# A minibinder against single-stranded DNA-binding protein

The binder covers an exposed strand of single-stranded DNA-binding protein and the loop that follows it. This surface mixes charged and polar side chains with backbone groups that can pair with another strand.

Target sequence: MPDATIYQIGNLTADPELRQTPNGVSVAQFSVASTPRVYDKQAQEWKDGETTFLRAQVWRELAEGATNELRKGDQVIVVGKLKQRKYDKDGETRTAFEVEADFVGKSVRARKQRQDDGWSSSASDEAPF

Starting binder: DEYTFTPAQYERLRRRLARALPKGPFIVVRRRDGRIHVRPDEDGGWTPADRRRFARIAREVLQ

Modelled complex:
């Protein structure tokens, strides 16, 4: 039971890409960027802090849903287990972190803001994938 | 290595690949303009023999 459960709210950095096995097992990966607002005492203003990027991986029906419904820039909440992976590159051991996600929700606030601001992807445009 | 299929052709490809490569590596799938763009996943551990098999089956489906 010692999984590191996390959630992350942020924006997709790119459209998710679907991968399938010949037997129809689906997986998708996408990165989520979270940029906090922080107060700069010297400038007496709020500014963007450091961005945190995490790669999320989703399987099966969630993978298909993500690639159908999510696009670059969409604000989401990703819930899952934080996994550390080690790999060798150029003779060095490197560490990467990923979220094995079991839930992804799309923010309704982002959709409302796009409508109010006159933002809209053209509904007649083809899917970006 | 990338091939473009109609949806019906993609289903034929997938069925044939499942028979030929039952534990087959991942393929990358992108849907655009009513077509399905497919390639072997570059980091998916495809052997040269399996890549040749993929290419043969893809070309046969597109005939």
């Amino acid at each position: 039971m010692p999984d590191a459960t996390i959630y992350q709210i942020g924006n997709l950095t790119a459209d998710p890409e679907l991968r399938q096995t010949p037997n129809g097992v689906s997986v998708a990966q996408f990165s989520v960027a979270s940029t906090p607002r922080v107060y700069d005492k010297q400038a007496q203003e709020w500014k963007d802090g450091e961005t945190t990027f995490l790669r999320a991986q989703v399987w099966r029906e969630l993978a298909e849903g993500a690639t159908n419904e999510l696009r670059k820039g969409d604000q989401v909440i990703v819930v899952g287990k934080l996994k550390q992976r080690k790999y060798d590159k150029d003779g060095e051991t490197r560490t990467a972190f990923e979220v094995e996600a079991d839930f992804v929700g799309k923010s309704v606030r982002a959709r409302k803001q796009r409508q109010d601001d006159g933002w809209s992807s053209s509904a007649s445009d083809e899917a970006p994938f | 290595d990338e091939y473009t299929f109609t949806p019906a052709q993609y289903e034929r490809l997938r069925r044939r690949l499942a028979r030929a490569l039952p534990k087959g590596p991942f393929i990358v799938v992108r849907r655009r303009d009513g077509r399905i763009h497919v390639r072997p996943d570059e980091d998916g551990g495809w052997t040269p023999a399996d890549r040749r098999r993929f290419a043969r089956i893809a070309r046969e489906v597109l005939q």

At the start, binder I27 and V29, in strand 2, form backbone hydrogen bonds with target Q20 and L18. Helix 1 rests on target P22, while binder R39 and D41 form salt bridges with target E17 and R19.

All structures and outcomes here come from computation, not from measurement. Each mutant is built on, and compared with, the best design so far, called the reference.

## V29K

The predicted affinity conferred by V29K trails that of the reference. The valine lies against target L18 and Q20, and its branched side chain suits a strand. A flexible, charged lysine may support the pairing less well, but the mutant cannot be placed reliably enough to tell.

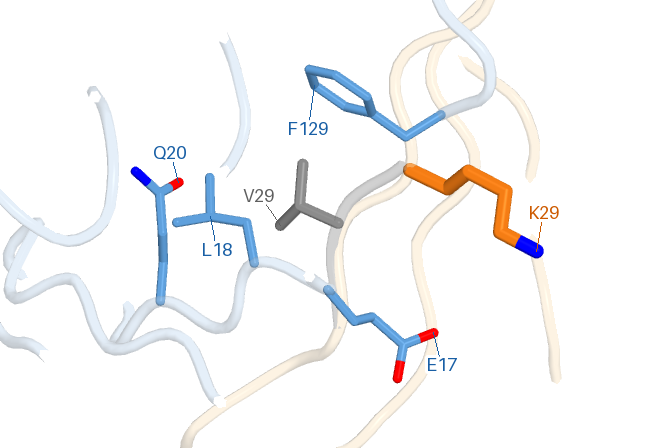
V29K laid onto the earlier pose, with the old side chain gray, the new one orange, and target E17, L18, Q20 and F129 blue. In every panel, a dashed line is a polar contact in that particular model; the description keeps to bonds found in a majority of the models.

## R30E and R32V

The computed effect of R30E with R32V on binding is strongly detrimental. Neither R30, in strand 2, nor R32, in the next loop, holds a lasting contact with the target, and the mutant's placement is uncertain. The contacts do not explain the loss.

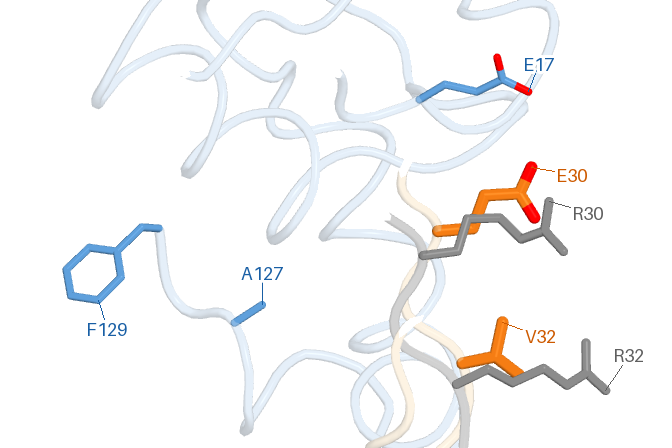
R30E and R32V, with target E17, A127 and F129.

## K23N

The K23N mutant shows better predicted binding and becomes the reference. The loop lysine has no consistent partner, and the asparagine only grazes target T21, but the binder moves. Binder F26 now forms the backbone bond with target Q20 and rests on target P22, and binder I27 meets target E17. Binder R14 and L17, in helix 1, leave target P22. The gain probably comes from this realigned strand pairing more than from the asparagine's own contact.

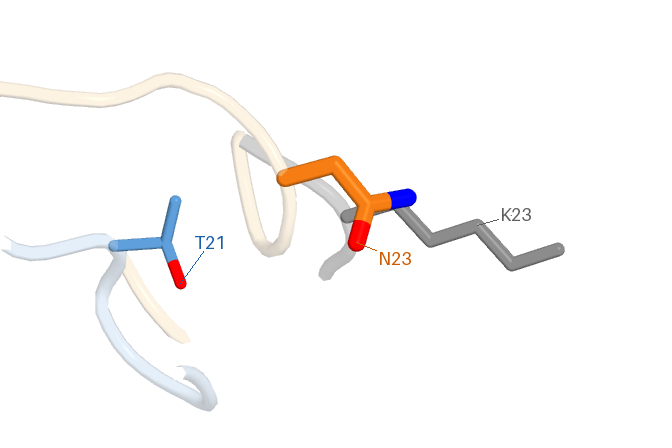
K23N beside target T21, with the old binder laid onto the new pose.

## Y10H and F26H

Under Y10H and F26H, the interface is expected to become much weaker. In helix 1, histidine keeps the tyrosine's hydrogen bond to target Q20. In strand 2, H26 still touches target Q20 and T21 but loses target P22, and the backbone pairing slips back to its starting alignment. The smaller, more polar ring at 26 is a plausible cause, though the swaps are not separated.

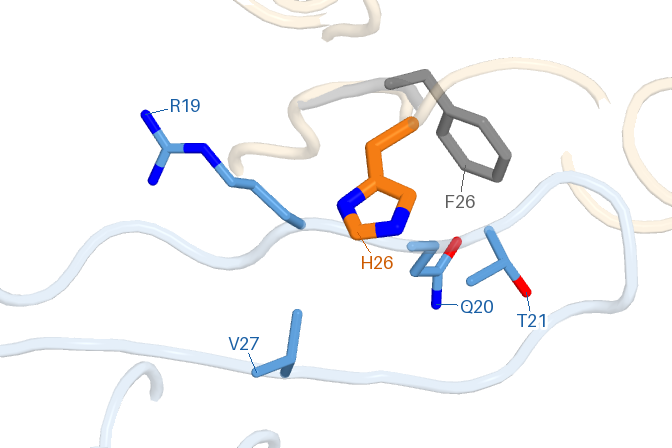
F26H with target R19, Q20, T21 and V27, the old binder laid onto the new pose.

## P25M

The modelled affinity with P25M falls below that of the reference. The proline, just before strand 2, sits against target T21, while methionine also reaches target R19 and Q20. Touching more residues does not help, perhaps because proline's ring holds the loop in a useful shape.

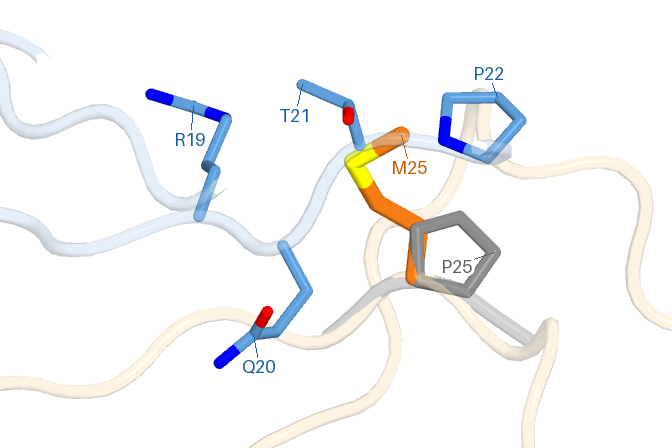
P25M with target R19, Q20, T21 and P22.

## P22D and R30E

The predicted effect of P22D with R30E is very unfavorable. Binder P22, in the loop, skims target T21, P22 and N23. In the current pose, binder R30 lies against target T67 and N68, with hydrogen bonds to N68 and, through backbone, target R71. Neither acidic replacement keeps a stable contact, and binder F26 loses its backbone bond as the binder shifts. Either swap could be responsible.

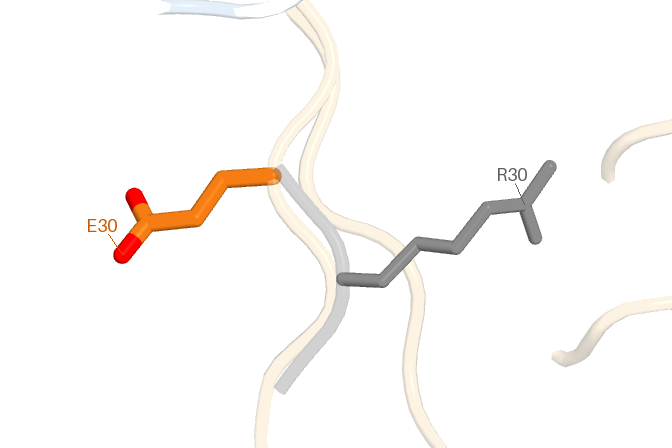
R30E, the old binder laid onto the new pose, with no target residue near enough to draw.

## G24S and I27V

The mutant carrying G24S and I27V shows better computed binding, and both swaps join K23N in the reference. Serine brushes target Q20, T21 and P22 as glycine does, and valine keeps isoleucine's packing against target E17 and R19. Binder P22 gains a backbone hydrogen bond with target N23, although binder R31 loses one to target R71 and binder R39 nears the like-charged target R19. A stiffer loop or a smaller strand side chain may let the binder settle better, but neither is tested alone.

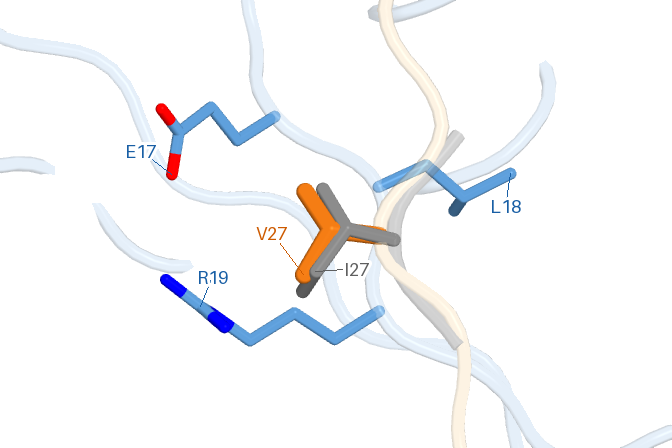
I27V with target E17, L18 and R19.

## F26L

Under F26L, the modelled interface becomes much weaker. Phenylalanine pairs its backbone with target Q20 and rests on target P22. Leucine does neither, lying instead against target Q20, T21 and V27, and the shifted binder loses its bond to target N23. This single swap suggests that being hydrophobic is not enough: a flat aromatic face is well suited to packing against proline.

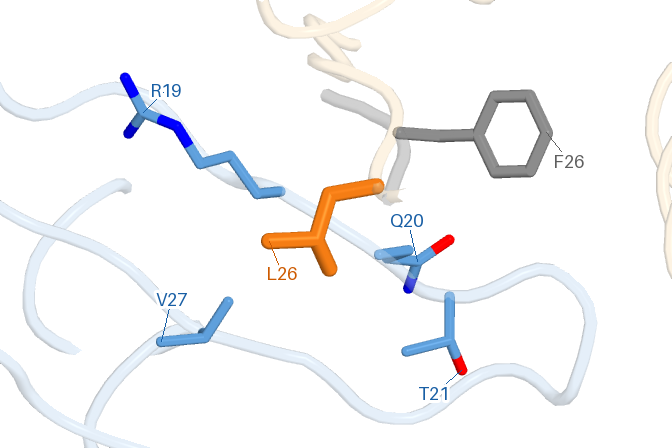
F26L with target R19, Q20, T21 and V27, the old binder laid onto the new pose.

## V27M

The predicted affinity conferred by V27M lags far behind that of the reference. Both side chains lie against target E17 and R19, and the small changes around R19 do not account for the drop. Valine and isoleucine both branch near the backbone, which favors a strand, so methionine may make strand 2 less steady.

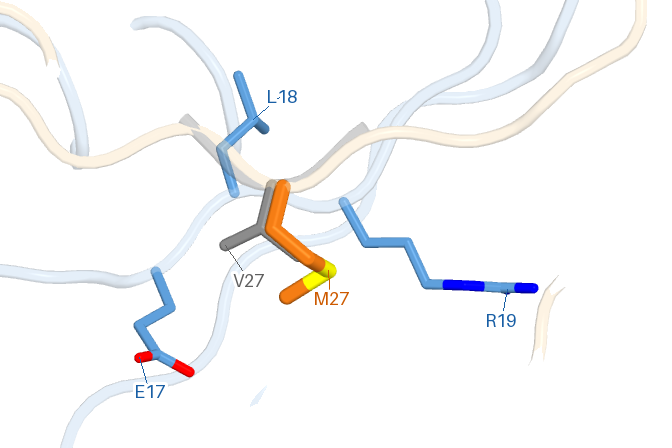
V27M with target E17, L18 and R19.

## V29M

The effect of V29M on binding is predicted to be strongly detrimental. Methionine touches target E17 as valine does, and binder R31 even regains its backbone bond to target R71, so the contacts offer no explanation. As with lysine here, a long, flexible side chain may be a poor substitute for a compact strand former.

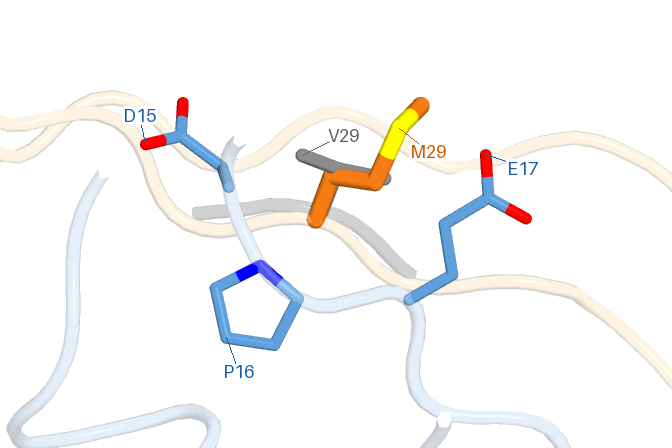
V29M with target D15, P16 and E17.

## R39N

The R39N mutant shows poorer predicted binding. From strand 3, arginine forms a salt bridge with target E17 while sitting near the positive target R19. The short, neutral asparagine engages neither, which suggests that the attraction is worth more than the repulsion costs.

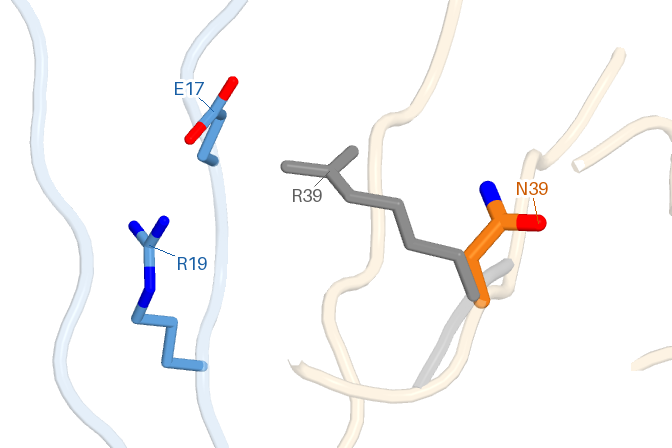
R39N with target E17 and R19.

## P25K and R31M

With P25K and R31M, the interface is expected to weaken sharply. Lysine trades proline's contact with target T21 for one with the like-charged target R19, and methionine removes strand 2's salt bridge to target D15. The binder shifts and loses its backbone bond with target N23. Both swaps may contribute.

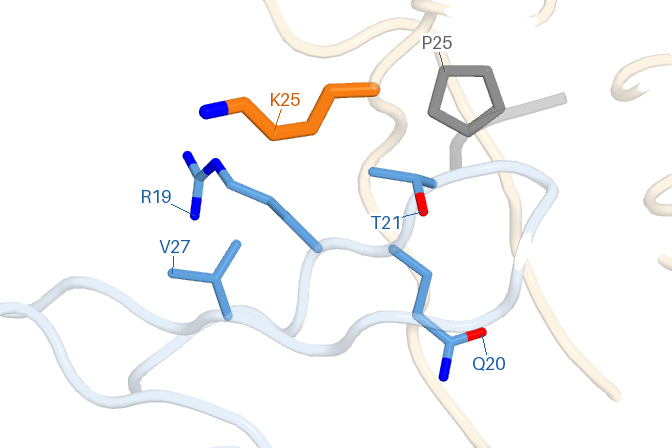
P25K with target R19, Q20, T21 and V27.

## R31Q

The computed affinity with R31Q trails that of the reference. Glutamine makes only glancing contact with target D15 and R71 and, being neutral, cannot replace the salt bridge to D15. With binder P25 intact, this mutant points to a value for the positive charge at 31 in its own right.

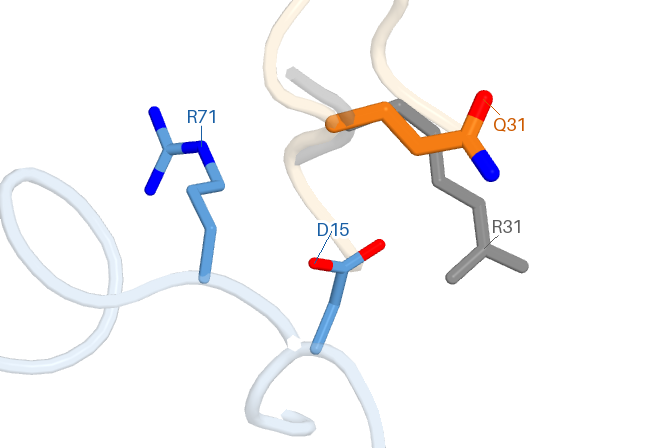
R31Q with target D15 and R71.

## S24N

The predicted effect of S24N is about neutral, and the reference keeps serine. Both residues lightly touch target Q20, T21 and P22, so this loop position appears to accept either small polar side chain.

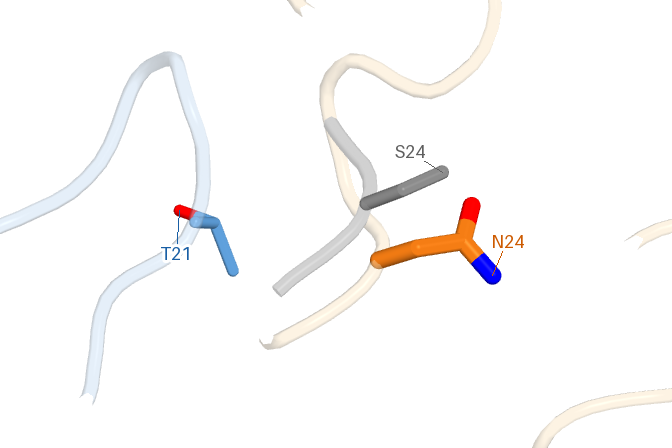
S24N beside target T21.

## P25H

The P25H mutant shows far poorer modelled binding. Proline rests on target T21, but no dependable placement emerges with histidine, so its contacts are unknown. The result fits the idea, raised by methionine, that the loop benefits from proline's restricted backbone.

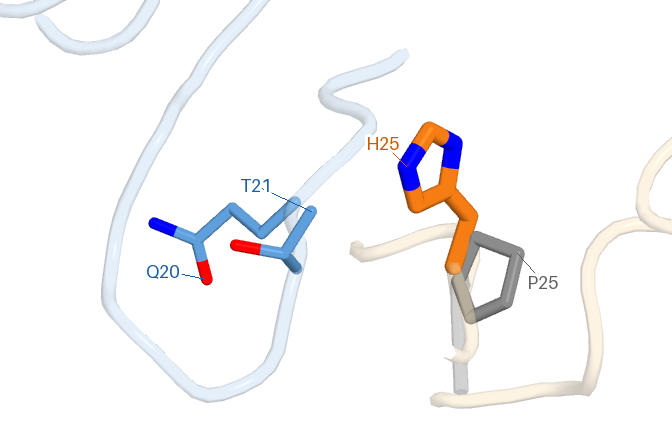
P25H with target Q20 and T21.

## N23G and F26Y

Under N23G and F26Y, the predicted interface stays about as strong, and neither swap is carried forward. Glycine still grazes target T21 but no longer target N23. Tyrosine keeps the backbone bond with target Q20 and the contact with target P22, and adds packing and a hydrogen bond to Q20. Its six-membered ring seems to do phenylalanine's job, although opposing effects of the two swaps could cancel.

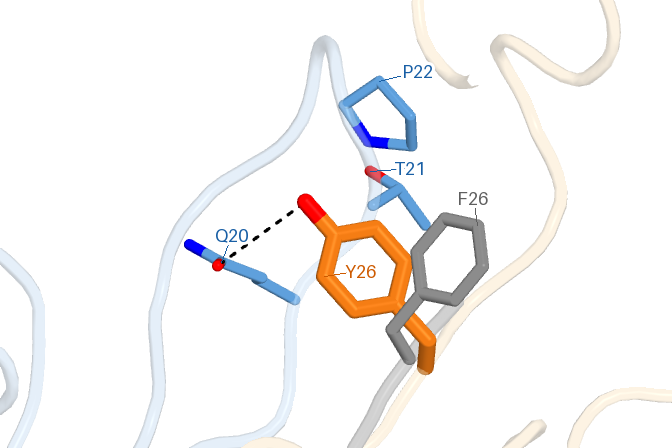
F26Y with target Q20, T21 and P22.

## P22S and F26Q

The affinity expected from P22S with F26Q is far below that of the reference. Serine loses the loop's backbone bond to target N23. Glutamine lies against target R19 and Q20, giving up the backbone bond to Q20 and the contact with target P22, and helix 1 moves back onto that proline. This resembles F26L, but P22S may share the blame.

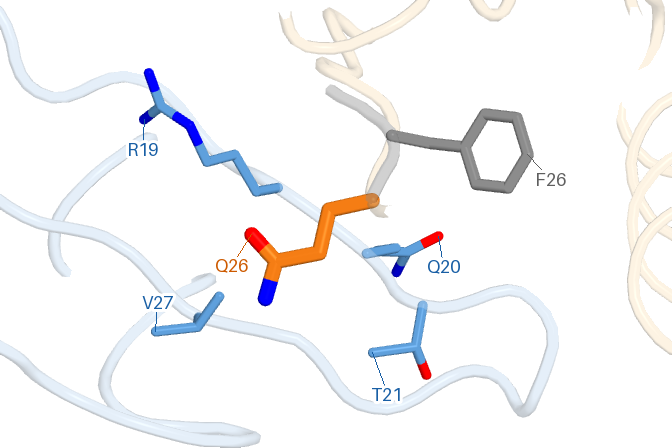
F26Q with target R19, Q20, T21 and V27, the old binder laid onto the new pose.

## The design with K23N, G24S and I27V

The best design overall carries K23N, G24S and I27V. It is predicted to bind far better than the starting binder, and its interface is modelled with confidence.

Final binder: DEYTFTPAQYERLRRRLARALPNSPFVVVRRRDGRIHVRPDEDGGWTPADRRRFARIAREVLQ

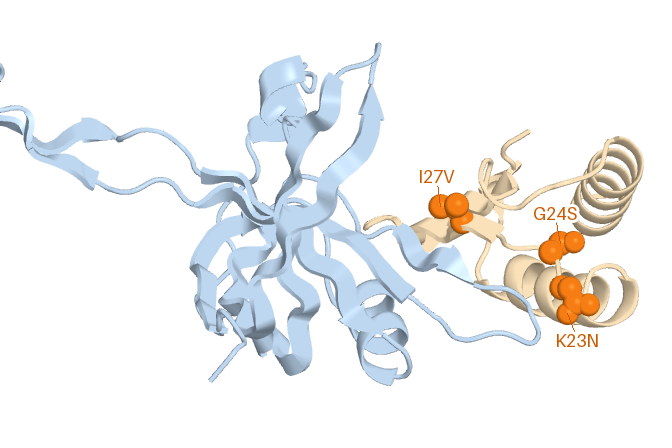
The final complex, with the target pale blue, the binder pale orange and the side chains that differ from the start as orange spheres.

## What this target wants from a binder

The predictions favor a binder strand paired with the target's own, with binder F26 and V28 bonded through backbone to target Q20 and L18. Position 26 does best with a six-membered aromatic ring against target P22: phenylalanine, or probably tyrosine. Valine is favored at 27 and 29, beside target E17. In the preceding binder loop, the best design has proline at 22 and 25, with small polar residues between them.

Around this core, the predictions favor complementary charges, notably binder R31 facing target D15 and binder R39 facing target E17. Binder R30 reaches target N68 and binder R32 reaches target D74, though both are changed only in double mutants. The salt bridge from binder D41 to target R19 is untested.

The predictions argue against long, flexible side chains at 27 and 29, replacing the proline at 25, giving up the six-membered ring at 26, and neutralizing the arginines that face the target's acidic residues.